# A nanobody against Partition protein C

The binder covers a largely nonpolar stretch of helix and a neighboring hairpin on Partition protein C from Nitrosococcus. Nothing here has been made or assayed: all structures and binding outcomes are computed.

Target: MAESIDTPSLRVLAKVGAVEKVRIAGVPGGYAMVVCYGMSEKVLRVQRGPTRVFKSLDAAARFARGLGFSQCVLDLSDWPKSEPKNKFNEMR

Starting nanobody: QVQLVESGGGLVQAGGSLRLSCAASGSISNAKFMGWYRQAPGKQRELVAAILGDESPDYADSVKGRFTLSRDNAKNTVYLQMNSLKPEDTAVYYCNVYSSGNYWGQGTQVTVSS

Folding the sequences together gives this model.
Amino acid sequence: MAESIDTPSLRVLAKVGAVEKVRIAGVPGGYAMVVCYGMSEKVLRVQRGPTRVFKSLDAAARFARGLGFSQCVLDLSDWPKSEPKNKFNEMR
Amino acid sequence: QVQLVESGGGLVQAGGSLRLSCAASGSISNAKFMGWYRQAPGKQRELVAAILGDESPDYADSVKGRFTLSRDNAKNTVYLQMNSLKPEDTAVYYCNVYSSGNYWGQGTQVTVSS
Repeated sequence: MAESIDTPSLRVLAKVGAVEKVRIAGVPGGYAMVVCYGMSEKVLRVQRGPTRVFKSLDAAARFARGLGFSQCVLDLSDWPKSEPKNKFNEMR
Repeated sequence: QVQLVESGGGLVQAGGSLRLSCAASGSISNAKFMGWYRQAPGKQRELVAAILGDESPDYADSVKGRFTLSRDNAKNTVYLQMNSLKPEDTAVYYCNVYSSGNYWGQGTQVTVSS
């Protein structure tokens, strides 16, 4: 039982109104989408692959809107606490 | 088209039990989603218990440990066993099955008296 979900399954949950919350979280390379359903959290993944990473918040929001969600929560807990300057700062 | 017929609702005292049934007119073996929702007066409909694909049942926090979702594919029926009922469980309960389309039952009233 994976703690992840693919797009076809997420579309089903959206159509049946089962999703409580869509949360956008920071990850290396961009943003991940986490879907809260019942007592479970599921991370959106590429079909049979790794976590789907959106390169921008706009891309993640448009995807969620395309599935029919009207609200998303930005989870800032994993975001950098200071502004990134370049890749050398990220390596440290 | 699939018809869903709910039964088993009614009036029960707090602490009591009810078993809701949702009989489908067609096969539910390949359903992508099966679940129960409820709606109390003046509130939005909320998910109570569900099965996504072939995963184990999942439950709303408010009913976990008290309600049990099950299915009988041979009878094309989805069940919700409701134990330790509370007045807060009072609502119209709706069965939902997503398969070839998105199907809903008519709803069955559950009333839990204090």

Numbering runs sequentially along each chain, without an antibody scheme. Each variant is built on the reference, the best design so far, and compared with it.

## 1. L52K

Q: Would L52K help or hurt the interaction with the target?

A: Hurt, and badly, the prediction says. In the reference, CDR2's Leu52 rests against target Leu13 and Tyr37. With lysine, the binder has no dependable placement, perhaps because a charge is costly to bury between those side chains.

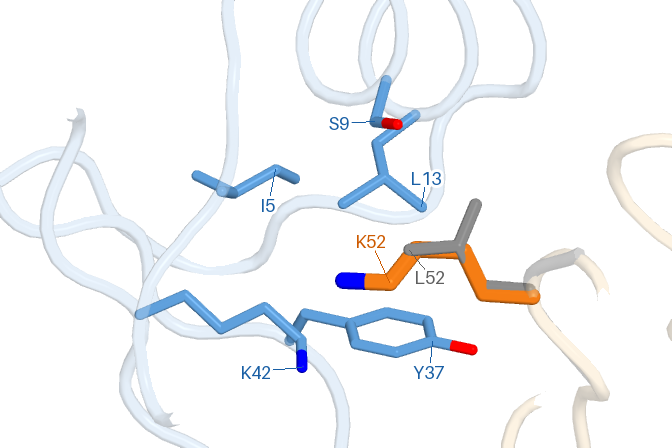
L52K overlaid on the reference pose near target Leu13 and Tyr37, with the old side chain gray, the new orange and target residues blue. Only one of the repeated predictions is pictured each time, with dashes for its possible hydrogen bonds; the text counts only contacts that most of the models share.

## 2. F33V, E55W, N102W

Q: If F33V, E55W and N102W went into the binder, would the complex be more or less stable?

A: Much less stable, as modelled. Binder Phe33 in CDR1 spans target Leu13, Val16, Ala18 and Tyr37. Binder Glu55 forms a salt bridge with target Lys42, and binder Asn102 hydrogen-bonds to the backbone of target Lys15. Valine has less reach and tryptophan has no charge, but no clear complex emerges to show which change matters.

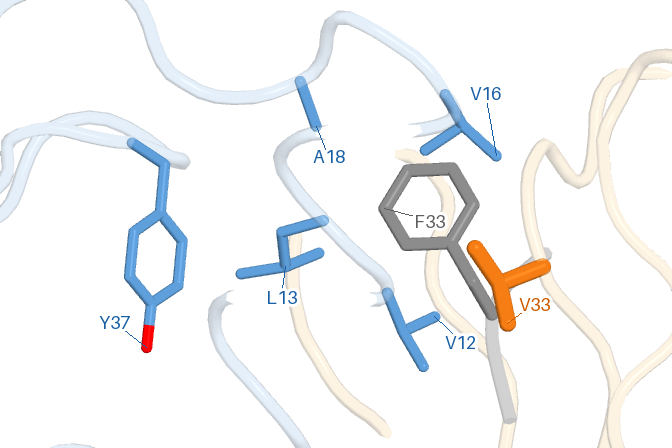
F33V beside target Leu13, Val16, Ala18 and Tyr37.

## 3. A50P

Q: Is it true that A50P would leave binding unaffected?

A: No, predicted binding drops sharply. CDR2's Ala50 sits against target Tyr37, and the proline variant finds no convincing fit. Proline's ring may crowd the tyrosine or distort the binder's strand.

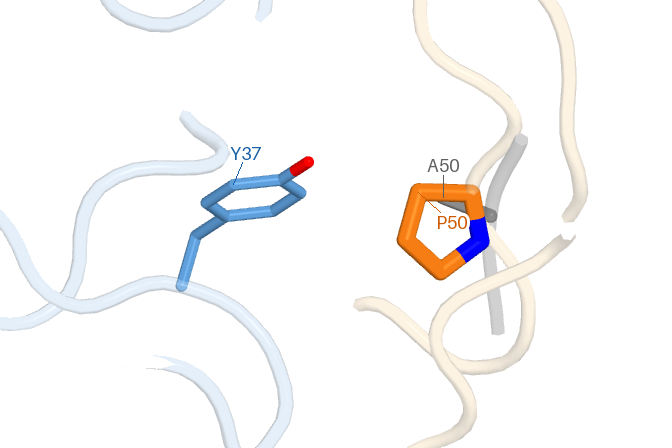
A50P beside target Tyr37.

## 4. N96Y

Q: Would N96Y strengthen the binder's grip?

A: No, the expected grip is far weaker. Asn96, at the base of CDR3, touches target Val16. Tyrosine leaves the docking uncertain, plausibly because its ring needs more room than the helix allows.

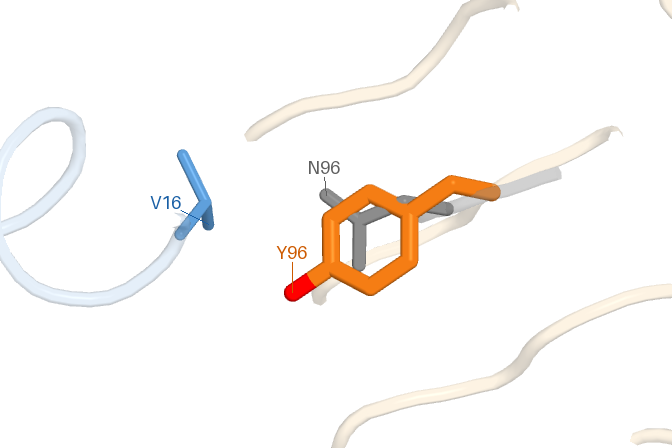
N96Y beside target Val16.

## 5. K32Y, D58P, N96R

Q: What is the binding outcome of K32Y, D58P and N96R?

A: Severely impaired binding is predicted. Binder Lys32 lies against target Val12, and binder Asn96 against Val16. CDR2's Asp58 touches target Tyr37 and Gly38 and hydrogen-bonds to Ser40 and the Met39 backbone. Proline cannot make those side-chain bonds, though any of these mutations could explain why the variant lacks a reliable pose.

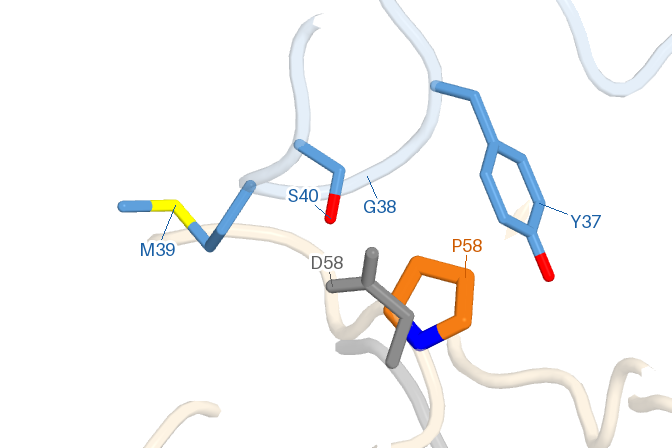
D58P overlaid on the reference pose near target Tyr37, Gly38, Met39 and Ser40.

## 6. K32R, D58N, N96Q

Q: Where does the K32R, D58N, N96Q variant stand relative to the reference?

A: Level with it in predicted binding. The binder's Arg32 still meets target Val12, and its Gln96 still meets Val16. Its Asn58 keeps the Met39 and Ser40 bonds and the Tyr37 packing, trading the Gly38 contact for a bond to Tyr37's backbone. This suggests position 58 can work without a charge. The starting design remains the reference.

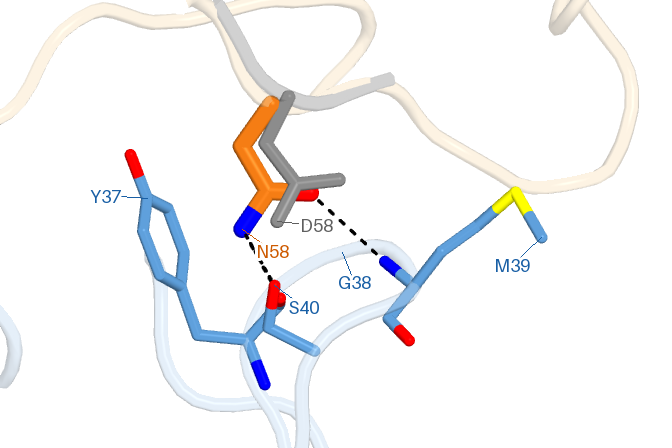
D58N beside target Tyr37, Gly38, Met39 and Ser40.

## 7. F33M, E55D, S56K

Q: Would F33M, E55D and S56K help or hurt the interaction?

A: Hurt greatly, by computation, with no trustworthy arrangement of the complex. Methionine lacks the flat face of binder Phe33, and aspartate may fall short of target Lys42. Binder Ser56 has no lasting target contact to lose. These effects cannot be separated.

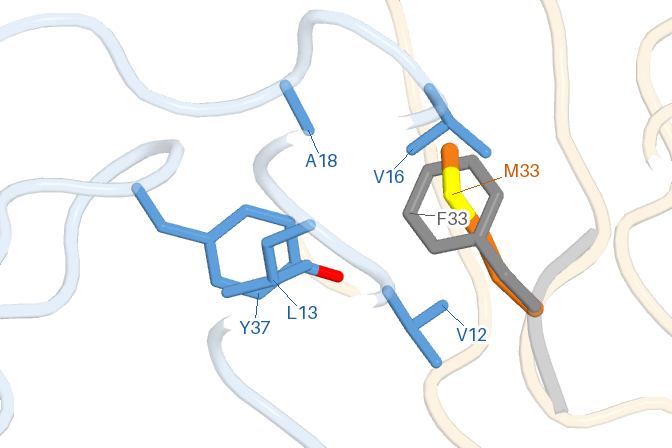
F33M overlaid on the reference pose near target Leu13, Val16, Ala18 and Tyr37.

## 8. L52E

Q: With L52E, would the complex be more or less stable?

A: Far less stable, the model indicates. Leucine's packing against target Leu13 and Tyr37 gives way to an unresolved interface. Both charges now fare poorly here, suggesting that the spot favors a nonpolar side chain.

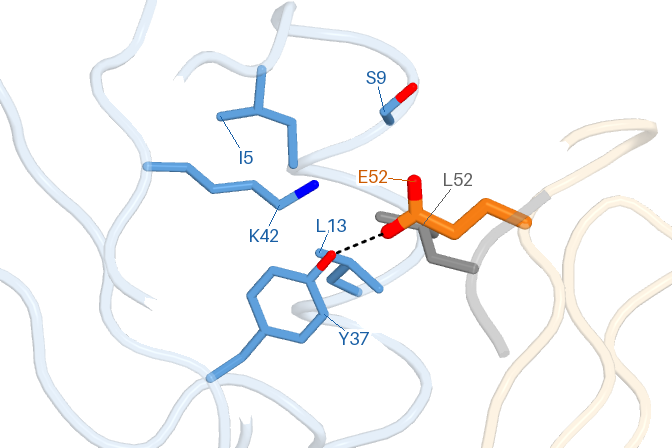
L52E near target Leu13, Tyr37 and Lys42.

## 9. F33D, L52I, Y59V

Q: Would F33D, L52I and Y59V leave binding unaffected?

A: No, computed binding falls steeply, and the binder's position becomes doubtful. Aspartate brings charge to the nonpolar patch under binder Phe33, while isoleucine reshapes the neighboring contact with target Leu13 and Tyr37. Binder Tyr59 bonds to target Met39 backbone to backbone, which valine could in principle do too. Asp33 is a likely culprit, but is not tried alone.

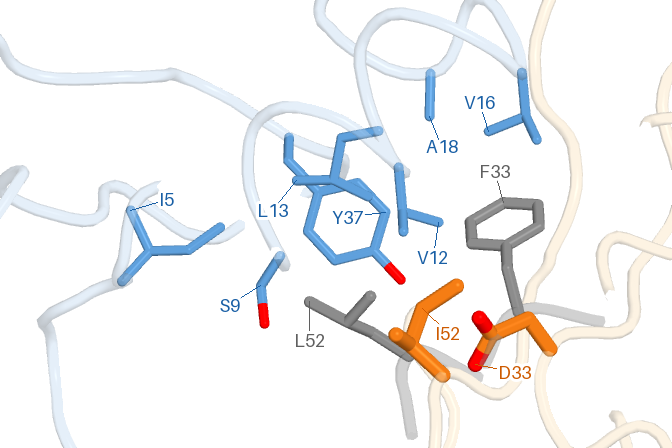
L52I and F33D overlaid on the reference pose near target Leu13, Val16 and Tyr37.

## 10. I51A, L52I, Y98R

Q: Would I51A, L52I and Y98R tighten the grip?

A: No, the modelled grip weakens greatly, and no credible docking remains. Binder Ile51 only grazes target Tyr37, but alanine could loosen CDR2 beside the altered position 52. In CDR3, Tyr98 covers target Val12, Lys15 and Val16, so arginine would bring positive charge near a lysine. Each mutation may contribute.

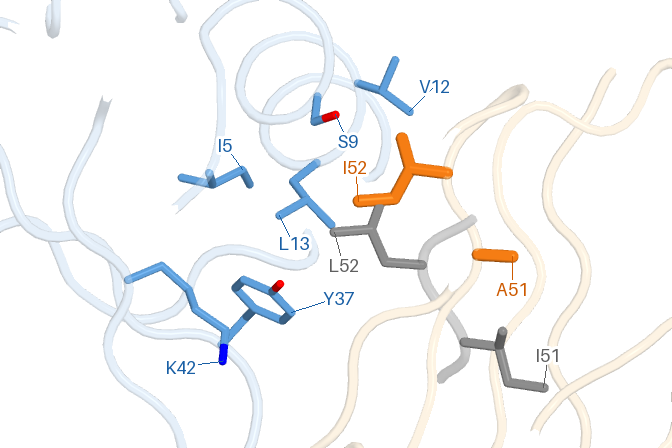
L52I and I51A near target Leu13 and Tyr37.

## 11. L52D, D58A, Y98M

Q: How would you characterise binding with L52D, D58A and Y98M?

A: Heavily impaired, in the prediction, with no settled binding mode. The binder gains a charge facing target Leu13, loses the side chain that bonds to Met39 and Ser40, and gives up a ring against the helix. The result fits the other charged residues at 52, without isolating that cause.

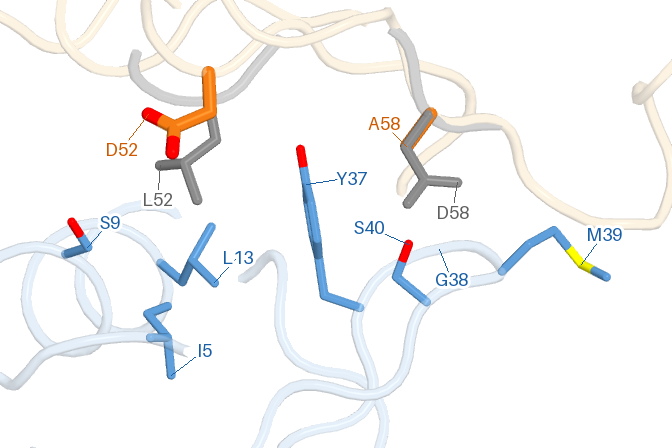
L52D and D58A overlaid on the reference pose near target Leu13, Tyr37, Met39 and Ser40.

## 12. L52P

Q: Where does L52P stand against the reference?

A: Far behind in expected binding, and without a well-defined complex. Proline is uncharged, but probably cannot reach target Leu13 and Tyr37 as leucine does, and it may bend CDR2. Shape seems to matter alongside polarity.

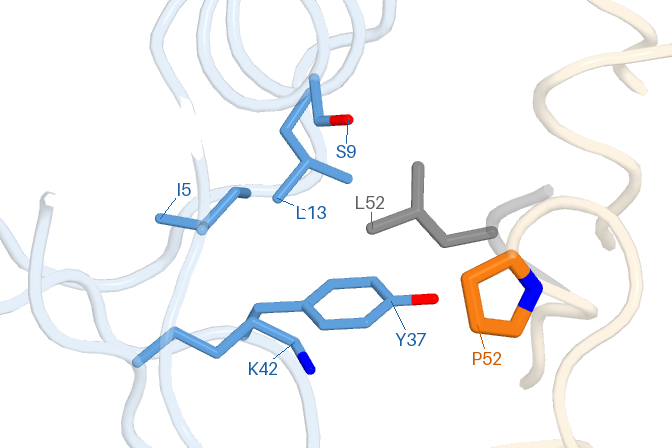
L52P overlaid on the reference pose near target Leu13 and Tyr37.

## 13. Y98W

Q: Would Y98W help or hurt?

A: It is predicted to hurt a great deal. Tyrosine fits against target Val12, Lys15 and Val16, whereas tryptophan yields no secure placement. Being aromatic is apparently not enough, and the larger ring may crowd the helix.

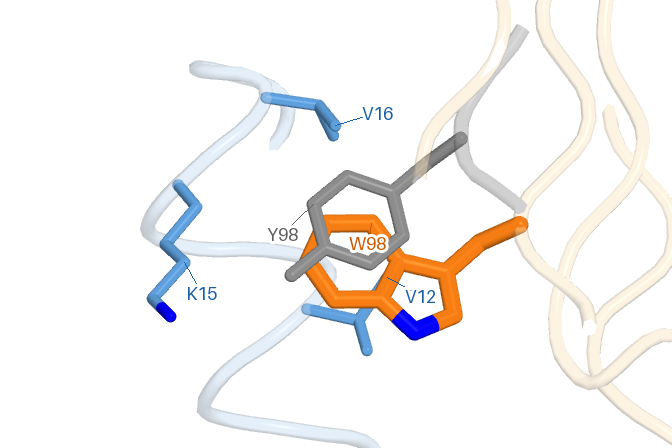
Y98W beside target Val12, Lys15 and Val16.

## 14. D58E

Q: Would D58E make the complex more or less stable?

A: More stable, as computed. Like aspartate, the binder's Glu58 touches target Tyr37 and hydrogen-bonds to Ser40 and the Met39 backbone. It loses the Gly38 contact and approaches the like-charged target Glu3, so the contacts do not explain the gain. The longer side chain may allow better bond geometry. This variant becomes the reference.

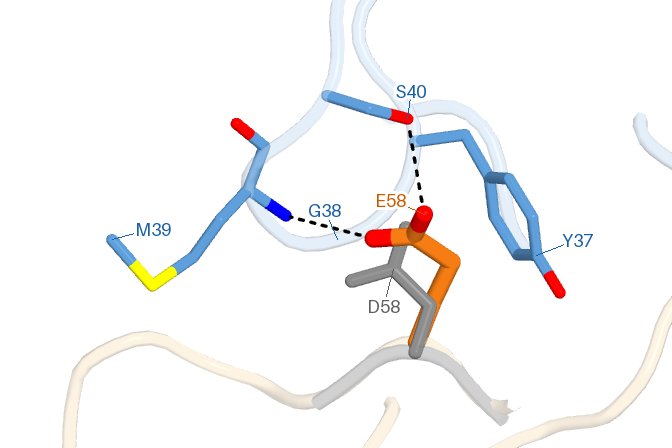
D58E beside target Tyr37, Gly38, Met39 and Ser40.

## 15. A50G, D54R, Y59W

Q: Is it true that A50G, D54R and Y59W would leave binding unaffected?

A: No, predicted binding rises. Binder Gly50 replaces alanine's packing on target Tyr37 with a hydrogen bond from its own backbone, and binder Leu52 now also reaches target Val12. Binder Trp59 loses the backbone bond to target Met39, only brushing it and Gly38. Position 54 makes no persistent contact either way. Removing alanine's methyl may let the tyrosine settle closer, but the credit belongs to the set, which joins D58E in the new reference.

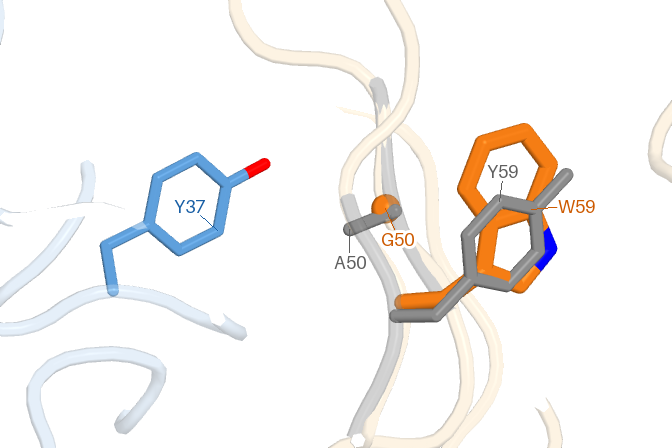
Y59W and A50G with target Tyr37.

## 16. N30S, K32E, S99V

Q: Would N30S, K32E and S99V strengthen the grip?

A: No, modelled binding stays roughly where it is. Binder positions 30 and 99 remain without steady target contacts. Binder Glu32 touches target Val12 as lysine does, suggesting that the contact relies on the side chain's carbons more than its charge. Binder Leu52 loses its Val12 contact. These mutations are not kept.

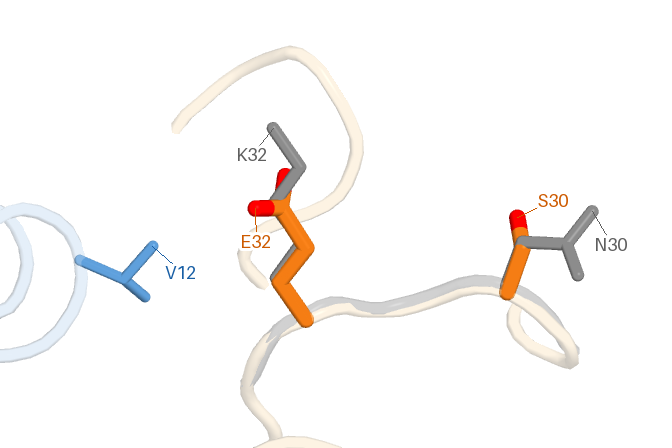
K32E and N30S with target Val12.

## What this target wants

The best design is variant 15, carrying A50G, D54R, D58E and Y59W. It is predicted to bind far better than the start, with a confidently modelled interface.

Final nanobody: QVQLVESGGGLVQAGGSLRLSCAASGSISNAKFMGWYRQAPGKQRELVAGILGRESPEWADSVKGRFTLSRDNAKNTVYLQMNSLKPEDTAVYYCNVYSSGNYWGQGTQVTVSS

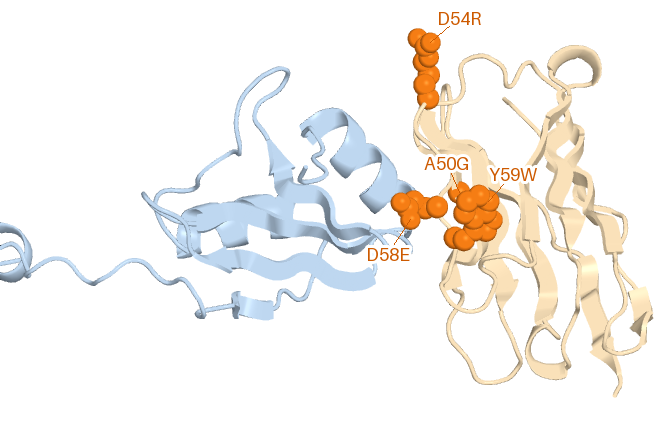
The final complex, target pale blue and binder pale orange, with side chains that differ from the start as orange spheres.

The predictions favor closely fitted nonpolar packing on target Val12, Leu13, Val16 and Tyr37, supplied by binder Phe33, Leu52 and Tyr98, with a modest-sized residue at 96. Phe33 is only changed in combinations, so the evidence for it is less direct.

Around that core, they favor binder Glu58 bonding to target Met39 and Ser40, and a small residue at 50, glycine in the best design. That design also retains the Glu55 salt bridge to target Lys42, and hydrogen bonds from binder Asn102 and the binder's own framework Tyr37 to the backbones of target Lys15 and Val16, respectively. Binder position 32 appears tolerant of either charge.

The predictions argue against charge at binder position 52, proline at 50 or 52, and larger rings at 96 or 98.